The target was a LysR family transcriptional regulator from Acidaminococcus, and the binder was an antibody Fv with a heavy chain (HC) and a light chain (LC), each numbered sequentially from its first residue.

Target sequence: MEKDLVETFLTIAKVNNISEASRVLYVSQATVSYRLKQLERQVGAQLVLRQQGSRGTQLTPNGKRLLPLAQSWLSVNMAFENFQPQE

Starting binder, and the first running best: VH: QVQLVQSGAEVRKPGASVTVSCKTSGYTFTGYNIVWVRQAPGQGLEWMGVISPNSGRTYFAQKFKGRVTLTRDTSTSTVFMELSSLRSDDTAIYYCARAKNLLLSVLLDIPLDFWGQGTLVTVSS VL: DIVMTQSPLSLPVTPGEAASISCRSSQSLLSGFGTNELDWYLQKPGQSPQLLIYLASKRFTGVPHRFSGSGSGTEFTLKISRVEAEDVGVYYCMQSLSPGTFGQGTKVEIK

Folding the sequences together gives this model.
């Protein structure tokens, strides 16, 4: 659940477009918007400027500050998921 | 030494399917996505699709959706590309290439830094 | 889809001369990370493509300094300061902002 929120935010940041993020993530635009709002609630700040149906989507200053932390969080989360015990 | 070694040339008739393998070595298989690119004779490069070997998630160029399947076998560090309902204009050299991506999606990467040798697929009646 | 347009499509050169290849995208390639998601590849005759430049301007390991990339947003340039015989082949730009799209290619050949 939290992984999906962070992955969705990083995807929006990469493609600068909520519609394209939904296509890449294989979810509806409504799901993308919902996940983004949940992450914004958890961090206590708006992360993405909402622009009308244009192809341009911009991060807020807090969104830009969150980028390196979100990337680190996802990397560590993935390392835990992929931990392979040795015999 | 990072290597991507592809299976050999294939000949098929229209309507058939073909599978090309891409065996990787020299790096952590799940740390990088695999992108497939093709090149028809005398033509440019055409981006086809990508698989994250970690999750098995895929993304395809619209032109190829419904006809291309990407799978992986993590135990052999190998990716497979299957193209179905072959047409004569699918005759091309098919390449696999590696891209680092920290997300399980196709997006946050160092670009295609190592490429396989290519696999010629010929579709003729 | 992001359309990538290269010019020129054919570029005959004399060894030792400079060469310049342009690549234009249908939309900005500047990501929210502040990076321009544009890469350059060279395909020498009979070979697989090889990476030259990534993120518009960064040379990949082992790429000679005579290759340089520049540009931002929608317009990008690859320059070869002094073309050598080994530089012949087809050069492709590729956007990596939204999966991937190649330009048409620019064939560089000795005249």
């Amino acid at each position: 659940m939290e992984k999906d929120l962070v992955e969705t935010f990083l995807t929006i940041a990469k493609v600068n477009n909520i519609s394209e993020a939904s296509r890449v993530l294989y979810v509806s635009q409504a799901t993308v918007s919902y996940r983004l709002k949940q992450l914004e609630r958890q961090v206590g700040a708006q992360l993405v400027l909402r622009q009308q149906g244009s192809r341009g989507t911009q991060l807020t200053p807090n969104g830009k500050r969150l980028l390196p932390l979100a990337q680190s969080w996802l990397s560590v989360n993935m390392a835990f998921e992929n931990f392979q015990p040795q015999e | 030494q990072v290597q991507l070694v592809q299976s050999g040339a294939e000949v098929r008739k229209p309507g058939a399917s073909v599978t090309v393998s891409c065996k990787t070595s020299g790096y952590t298989f799940t740390g990088y996505n695999i992108v497939w690119v093709r090149q028809a004779p005398g033509q440019g490069l055409e981006w086809m699709g990508v698989i994250s070997p970690n999750s098995g998630r895929t993304y395809f160029a619209q032109k190829f959706k419904g006809r291309v399947t990407l799978t992986r076998d993590t135990s052999t560090s190998t990716v497979f590309m299957e193209l179905s309902s072959l047409r004569s204009d699918d005759t091309a050299i098919y390449y696999c290439a590696r891209a680092k991506n920290l997300l399980l999606s196709v997006l946050l990467d160092i670009p295609l830094d190592f490429w396989g040798q290519g696999t010629l697929v010929t579709v003729s009646s | 889809d992001i359309v990538m347009t290269q010019s020129p499509l054919s570029l005959p050169v004399t060894p030792g001369e400079a060469a310049s290849i342009s690549c234009r995208s249908s939309q900005s390639l500047l990501s929210g990370f502040g990076t321009n998601e544009l890469d350059w590849y060279l395909q020498k005759p009979g070979q697989s493509p090889q990476l030259l430049i990534y993120l518009a301007s960064k040379r990949f390991t082992g790429v000679p300094h005579r290759f340089s990339g520049s540009g931002s947003g929608t317009e990008f340039t690859l320059k070869i300061s002094r073309v050598e015989a080994e530089d012949v082949g087809v050069y492709y730009c590729m956007q990596s902002l939204s999966p991937g799209t190649f330009g048409q290619g620019t064939k560089v050949e000795i005249k």

Everything reported here, structures and changes in binding alike, was computed, and nothing was measured.

The first trial combined three neighbouring mutations in CDR-H3, the heavy chain's third binding loop: HC L104P, S105P and V106I. Together they were predicted to be neutral, so the running best stayed as it was. Leu104 had made only light contact with the target's Lys3, Glu7 and Met78, and Pro104 lost even that. Pro105 made up for it, resting against the target's Leu74 and Met78, where Ser105 had touched nothing consistently. Ile106 gained a faint contact with Glu7. A plausible reading is that one small nonpolar contact replaced another.

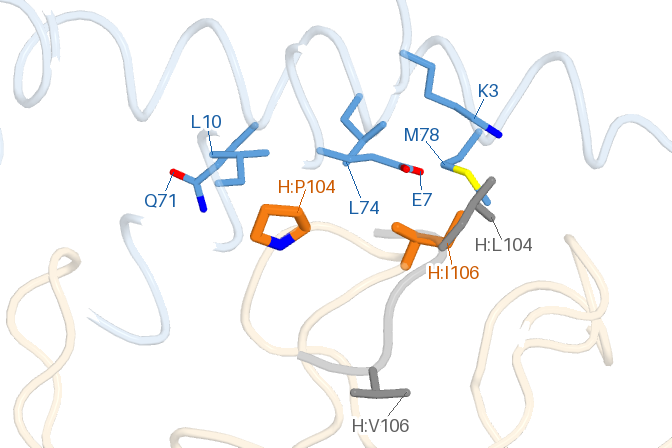
HC V106I and L104P near target residues Lys3, Glu7, Leu10, Gln71, Leu74 and Met78, with the old side chains gray, the new ones orange and the target's residues blue. Throughout, dashed lines are the polar contacts of just the one model drawn; the text goes by what most predictions agree on, which may be fewer bonds.

The second trial changed three positions in CDR-L1, the light chain's first loop: LC S31Y, G32A and E37D. The combination was predicted to be strongly deleterious, and the running best was kept. Before the change, Ser31 lay against the target's Lys14, Gly32 made backbone hydrogen bonds to Ala13 and Asn16, and Glu37 formed a salt bridge with Lys14. The new side chains could not be placed dependably, so their contacts are unknown. Glycine has no side chain, and one possible reason is that even alanine's methyl group crowded this close backbone contact. The trial cannot separate that from the effects of Tyr31 or the shorter Asp37.

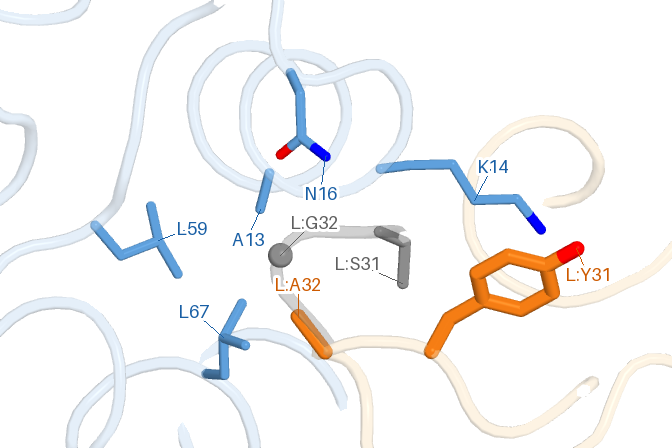
LC G32A and S31Y near target residues Ala13, Lys14, Asn16, Leu59 and Leu67.

The third trial paired HC N54H, in CDR-H2, with LC L30Y, in CDR-L1. Predicted affinity was essentially unchanged, and neither mutation was carried forward. Asn54 had only grazed the target's Met78 and Asn82, whereas His54 hydrogen-bonded to Glu81 and Asn82. Elsewhere, HC Thr58 gained a backbone hydrogen bond to Tyr26, and HC Ser105 one to Glu7. LC residue 30 held Asn16 through its own backbone, so that bond survived the change from leucine to tyrosine. The contacts do not explain why the added hydrogen bonds brought no predicted gain.

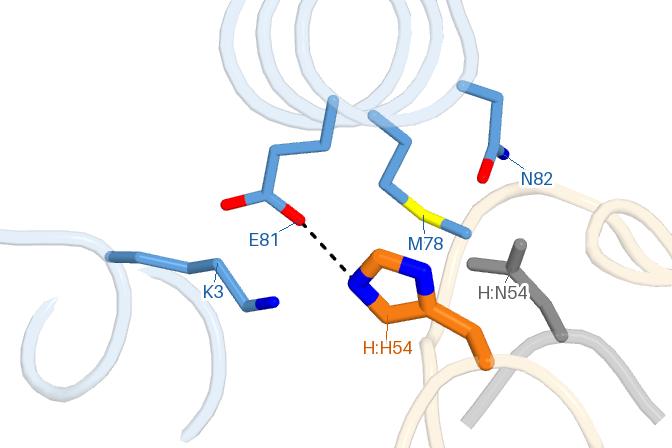
HC N54H near target residues Lys3, Met78, Glu81 and Asn82.

The fourth trial joined two CDR-H2 mutations, HC N54L + R57N, to LC S31E in CDR-L1. This was a far poorer predicted binder, and the running best did not change. Arg57 had formed a salt bridge with the target's Glu7, Asn54 had lightly touched Met78 and Asn82, and Ser31 had sat on Lys14. None of the replacements settled into a dependable position. Asparagine carries no charge, so losing Arg57's attraction to Glu7 may have contributed. Glu31 might have been expected to suit Lys14, but any such benefit did not rescue the combination.

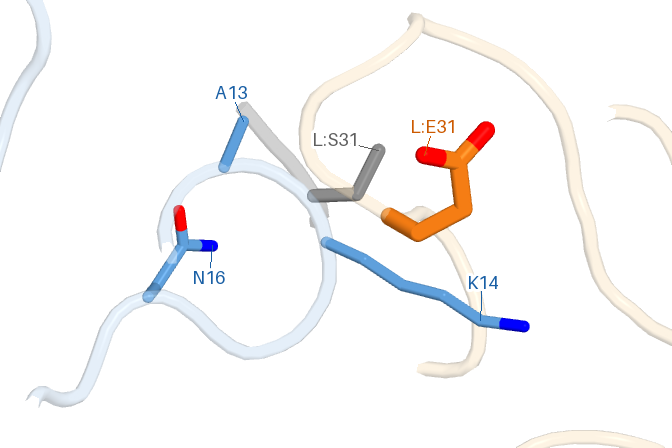
LC S31E near target residues Ala13, Lys14 and Asn16.

The fifth trial held two mutations in CDR-L3, the light chain's third loop: LC S96R + S98D. The modelled interaction became weaker, and the running best stood. Ser96 had used its backbone to hydrogen-bond to the target's Lys14, and Arg96 kept that bond but brought a second positive charge close to the lysine. Ser98 had hydrogen-bonded to Glu20 and lain against it; Asp98 instead set negative beside negative. The nearby Leu97 also lost its contact with Val15. Repulsion between like charges is the likely reason, though the shares of the two mutations were not separated.

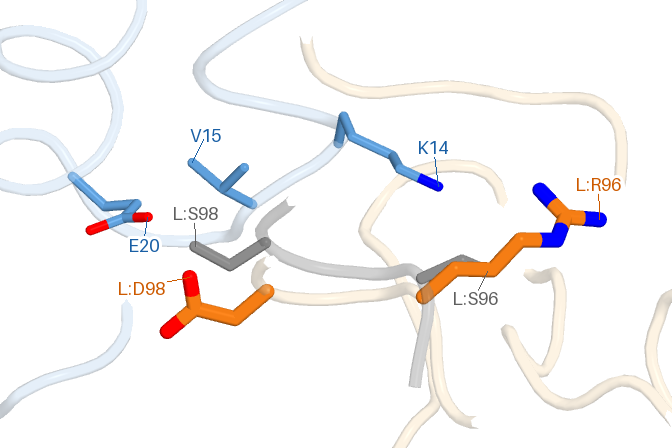
LC S98D and S96R near target residues Lys14, Val15 and Glu20.

The sixth trial spread four mutations over both chains: HC N54Y and L103W, with LC G32I and P99I. It was predicted to destabilize the complex severely, and none of the four was kept. Asn54 and Leu103 had made only slight contacts, the latter with the target's Thr11. Gly32 had supplied backbone hydrogen bonds to Ala13 and Asn16, and Pro99 had rested on Val24. No new contact could be read with confidence. Isoleucine is much bulkier than glycine, so crowding at LC position 32 is a reasonable suspicion, but three other changes came with it.

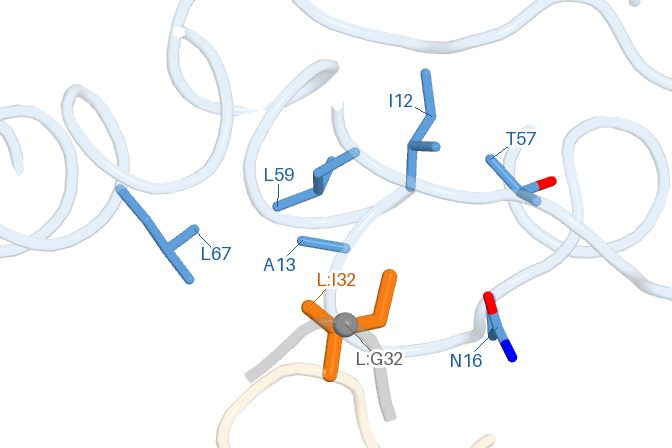
LC G32I near target residues Ile12, Ala13, Asn16, Thr57, Leu59 and Leu67.

The seventh trial brought together HC S105D, LC G32D and LC L97F. Predicted affinity fell sharply, and the running best was retained. HC Ser105 had made no lasting contact with the target, while LC Gly32 had its backbone bonds to Ala13 and Asn16, and LC Leu97 sat against Val15. The replacements had no reliable placement. Aspartate, like the other residues tried at LC position 32, added a side chain where glycine had none, which may have disturbed the close backbone approach; the trial does not isolate it.

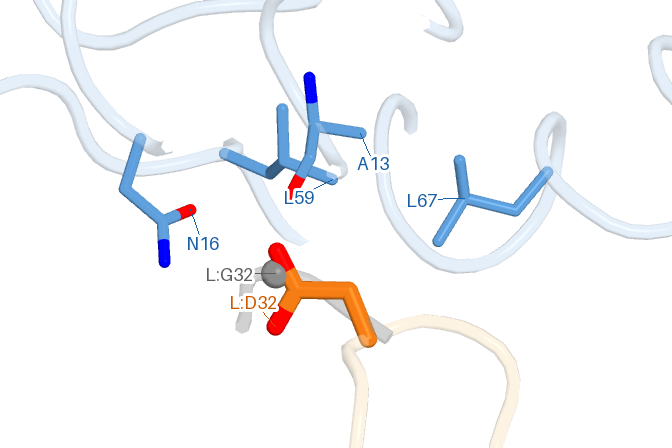
LC G32D near target residues Ala13, Asn16, Leu59 and Leu67.

The eighth trial mutated one leucine in each chain, HC L108A in CDR-H3 and LC L97F in CDR-L3. The pair was a poorer predicted binder, and the running best remained in place. HC Leu108 had brushed the target's Lys14, and LC Leu97 had covered Val15. Neither new side chain was positioned well enough to interpret. Alanine offers less nonpolar surface than leucine and phenylalanine is larger, so a poorer fit on either side could account for the drop, but the result does not say which mattered.

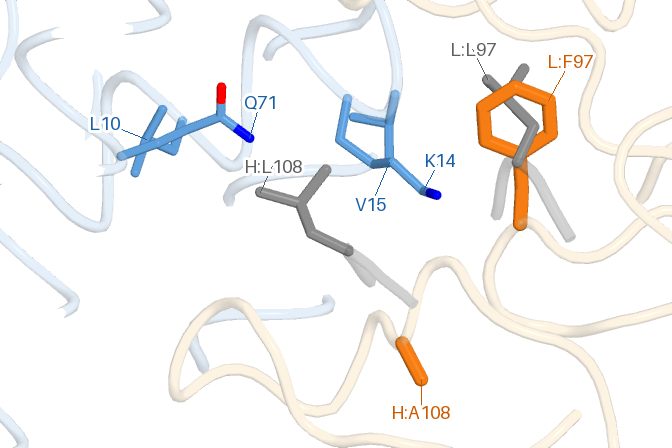
LC L97F and HC L108A near target residues Leu10, Lys14, Val15 and Gln71.

The ninth trial included HC L104I + D109E in CDR-H3 and LC Q27E + L30N in CDR-L1. It was predicted to be deleterious, and nothing passed into the running best. Ile104 settled against the target's Met78, where Leu104 had touched Lys3, Glu7 and Met78 only lightly. HC residue 109 lacked a steady contact before and after. LC Gln27 had skimmed the target's Arg55, and Glu27 lost that touch. Asn30 preserved the backbone hydrogen bond to Asn16, and HC Thr58 gained one to Tyr26. These contacts do not account for the weaker prediction.

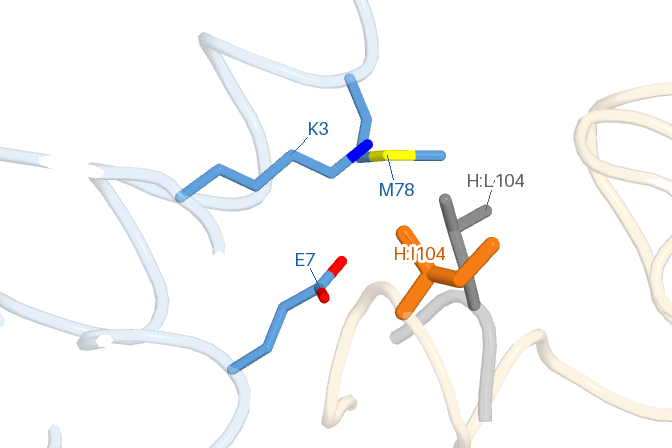
HC L104I near target residues Lys3, Glu7 and Met78.

The tenth trial consisted of HC L103V, LC S31M and LC S98R. The complex was predicted to be much less stable, and the running best was unaltered. Leu103 had made slight contact with the target's Thr11, Ser31 had lain on Lys14, and Ser98 had both hydrogen-bonded to Glu20 and rested against it. The mutated residues could not be located reliably. Arg98 had the opposite charge to Glu20, so charge alone does not explain the loss. Its much greater size than serine may have been a problem, as may either of the other changes.

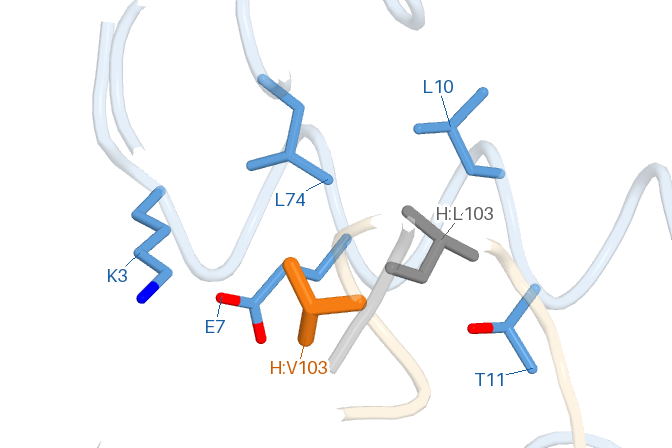
HC L103V near target residues Lys3, Glu7, Leu10, Thr11 and Leu74.

The eleventh trial carried HC L107Y with LC G32P, F33I and L97V. It was a drastically poorer predicted binder, and all four mutations were dropped. LC Phe33 had filled a largely nonpolar patch formed by the target's Leu10, Ala13, Lys14, Leu67 and Gln71. Beside it, Gly32 had bonded through its backbone to Ala13 and Asn16; HC Leu107 had lain on Lys14 and LC Leu97 on Val15. No replacement had a trustworthy position. Isoleucine is nonpolar but lacks the broad aromatic ring of phenylalanine, which could have left the patch less well covered.

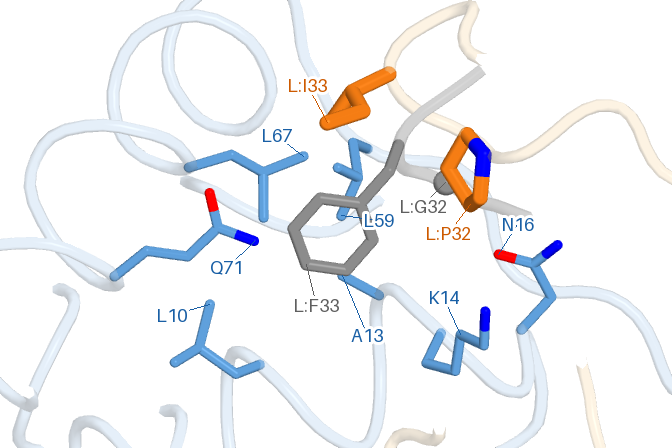
LC F33I and G32P near target residues Leu10, Ala13, Lys14, Asn16, Leu59, Leu67 and Gln71.

The twelfth trial changed HC L103N + L104F and LC S31Q + E37Q. Predicted binding weakened greatly, and the running best was left alone. The two HC leucines had made only light contacts, Leu103 with the target's Thr11 and Leu104 with Lys3, Glu7 and Met78. LC Ser31 had rested on Lys14, to which LC Glu37 was joined by a salt bridge. The altered side chains were not placed with confidence. Glutamine is uncharged and could not have kept that salt bridge, which is one likely contribution among four changes.

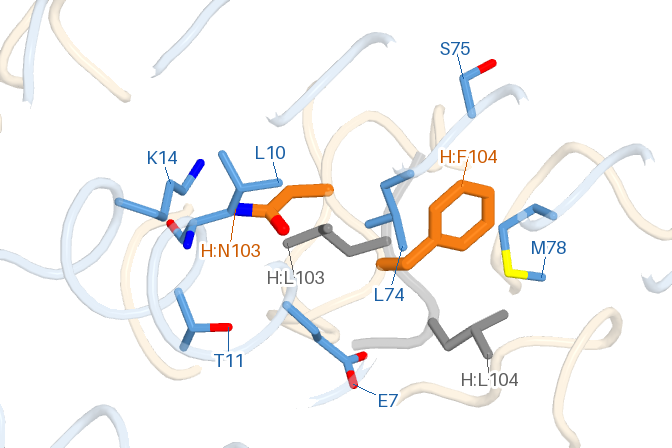
HC L104F and L103N near target residues Glu7, Leu10, Thr11, Lys14, Leu74, Ser75 and Met78.

The thirteenth trial matched HC L102F in CDR-H3 with LC S31T in CDR-L1. It was predicted to be neutral, and the running best carried on unchanged. Phe102, like Leu102, had no steady contact with the target, while Thr31 kept serine's place against Lys14. Threonine is also small and hydroxyl-bearing, which may be why it was tolerated. Elsewhere, HC Val106 gained contact with Val24, but HC Arg57 lost its salt bridge with Glu7 and HC Tyr59 its contact with Val24.

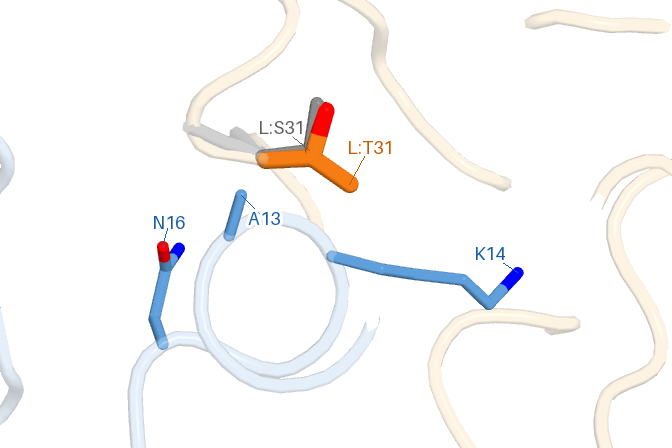
LC S31T near target residues Ala13, Lys14 and Asn16.

The fourteenth trial comprised HC R57I + Y59D in CDR-H2 and LC F33H in CDR-L1. It was predicted to be highly deleterious, and the running best held. Arg57 had paired with the target's Glu7, Tyr59 had covered Arg23 and Val24, and LC Phe33 had occupied the patch around Leu10, Ala13 and Leu67. The new residues had no dependable positions. Histidine is aromatic but more polar than phenylalanine, so it may have suited that patch less well; the two HC changes could equally have done harm.

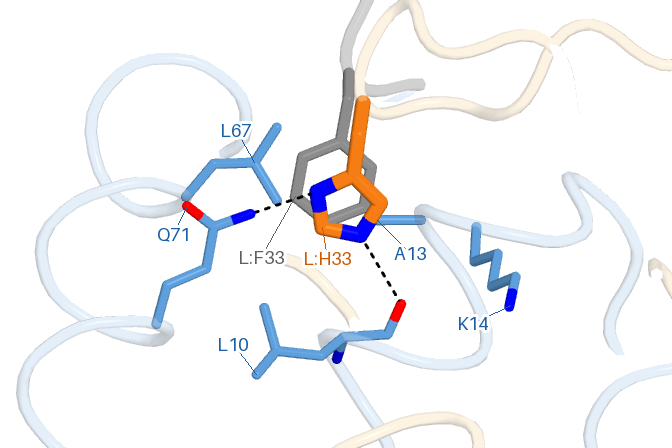
LC F33H near target residues Leu10, Ala13, Lys14, Leu67 and Gln71.

The fifteenth trial united HC N54R + L102W + V106I with LC G34D. It was a better predicted binder, and all four mutations entered the running best. Trp102 reached the target's Leu10, Thr11 and Lys14, which neither Leu102 nor Phe102 had done consistently. LC Asp34 formed a salt bridge with Lys64, where Gly34 had made no steady contact. Arg54 made another with Glu81, despite lying near the like-charged Lys3. Ile106 rested on Gln71, and LC Leu97 added a backbone hydrogen bond to Lys14. The new nonpolar and opposite-charge contacts plausibly helped, but no single mutation can be credited.

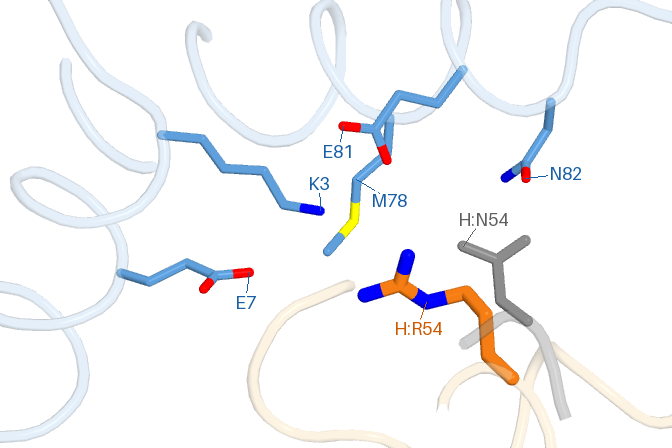
HC N54R near target residues Lys3, Glu7, Met78, Glu81 and Asn82.

The sixteenth trial placed HC L104P + S105P + P111E on that improved design. The complex was predicted to be stabilized further, and the three mutations were carried forward. Pro104 retained the contact that Leu104 now had with the target's Met78, while Pro105 gained contacts with Glu7 and Met78. Residue 111 touched nothing steadily in either form. Proline restricts backbone movement, so a steadier loop may have contributed. The same two prolines had been part of a neutral trial on the starting design, so their effect may depend on the surrounding residues, or P111E may have mattered.

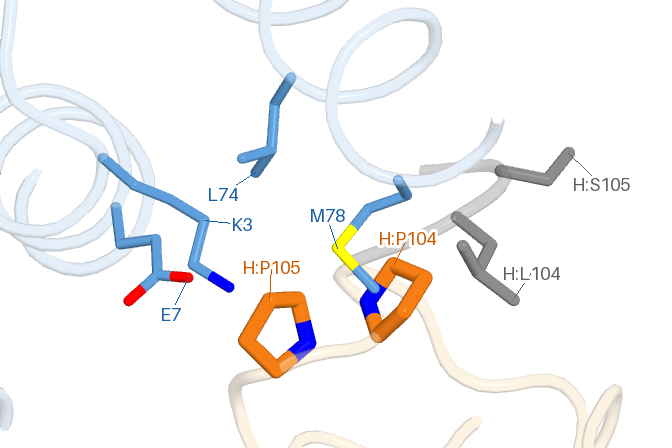
HC S105P and L104P near target residues Lys3, Glu7, Leu74 and Met78.

The seventeenth trial changed two more CDR-H3 residues, HC I110K + L112I. Predicted affinity rose again, and both mutations joined the running best. Neither position had a steady contact with the target before or after, so the contacts do not explain the gain. An indirect effect on the loop is possible, but nothing in the model establishes it.

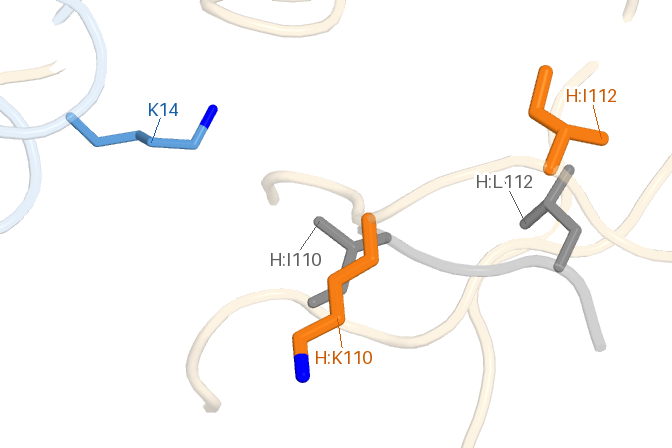
HC I110K and L112I, with target residue Lys14.

This last running best was the best design overall, and a far better predicted binder than the start. It carried HC N54R, L102W, L104P, S105P, V106I, I110K, P111E and L112I, with LC G34D.

Final binder: VH: QVQLVQSGAEVRKPGASVTVSCKTSGYTFTGYNIVWVRQAPGQGLEWMGVISPRSGRTYFAQKFKGRVTLTRDTSTSTVFMELSSLRSDDTAIYYCARAKNWLPPILLDKEIDFWGQGTLVTVSS VL: DIVMTQSPLSLPVTPGEAASISCRSSQSLLSGFDTNELDWYLQKPGQSPQLLIYLASKRFTGVPHRFSGSGSGTEFTLKISRVEAEDVGVYYCMQSLSPGTFGQGTKVEIK

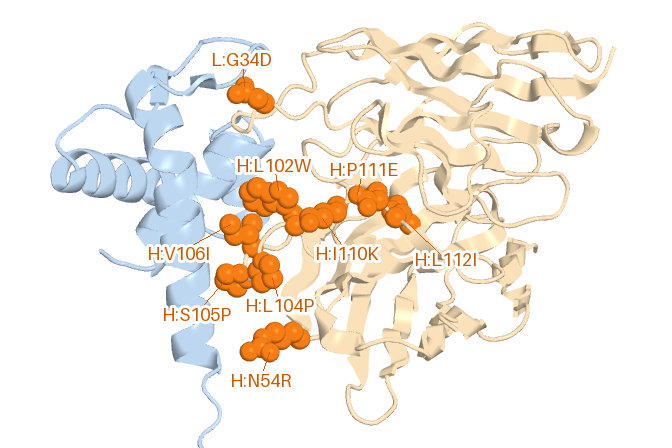
The whole final complex, with the target pale blue, the binder pale orange and the side chains that differ from the start shown as orange spheres.

Taken together, the predictions favored a binder that covered the target's helices with nonpolar side chains and matched charges at the edges. In the final model, LC Phe33 filled the patch formed by Leu10, Ala13, Lys14, Leu67 and Gln71. HC Trp102 and Leu103 reached Leu10, HC Pro105 lay along Lys3, Glu7, Leu74 and Met78, and HC Leu108 covered Lys14, Val15 and Val24. A large aromatic residue is favored at LC 33, since isoleucine and histidine both appeared in much weaker combinations. At HC 102, tryptophan made contacts that phenylalanine did not.

LC Gly32 is best left as glycine: alanine, isoleucine, aspartate and proline all featured in strongly deleterious trials, though never alone. LC 31 favored a small hydroxyl-bearing residue, serine or threonine, beside Lys14. LC Leu97 is also best kept, as phenylalanine and valine appeared only in weaker designs. LC 30 bonded to Asn16 through its backbone, so its side chain mattered less to that contact.

For charge, the predictions favored an acid at LC 34 facing Lys64 and, more tentatively, arginine at HC 54, near Glu81 and Asn82. LC Glu37 and HC Arg57 are worth keeping, although Arg57's salt bridge with Glu7 was lost once without a predicted penalty. The combination to avoid is arginine at LC 96 near Lys14 with aspartate at LC 98 near Glu20; serine suited both positions better. The gains that came with HC 110, 111 and 112 remain unexplained, and offer no clear rule about side chains there.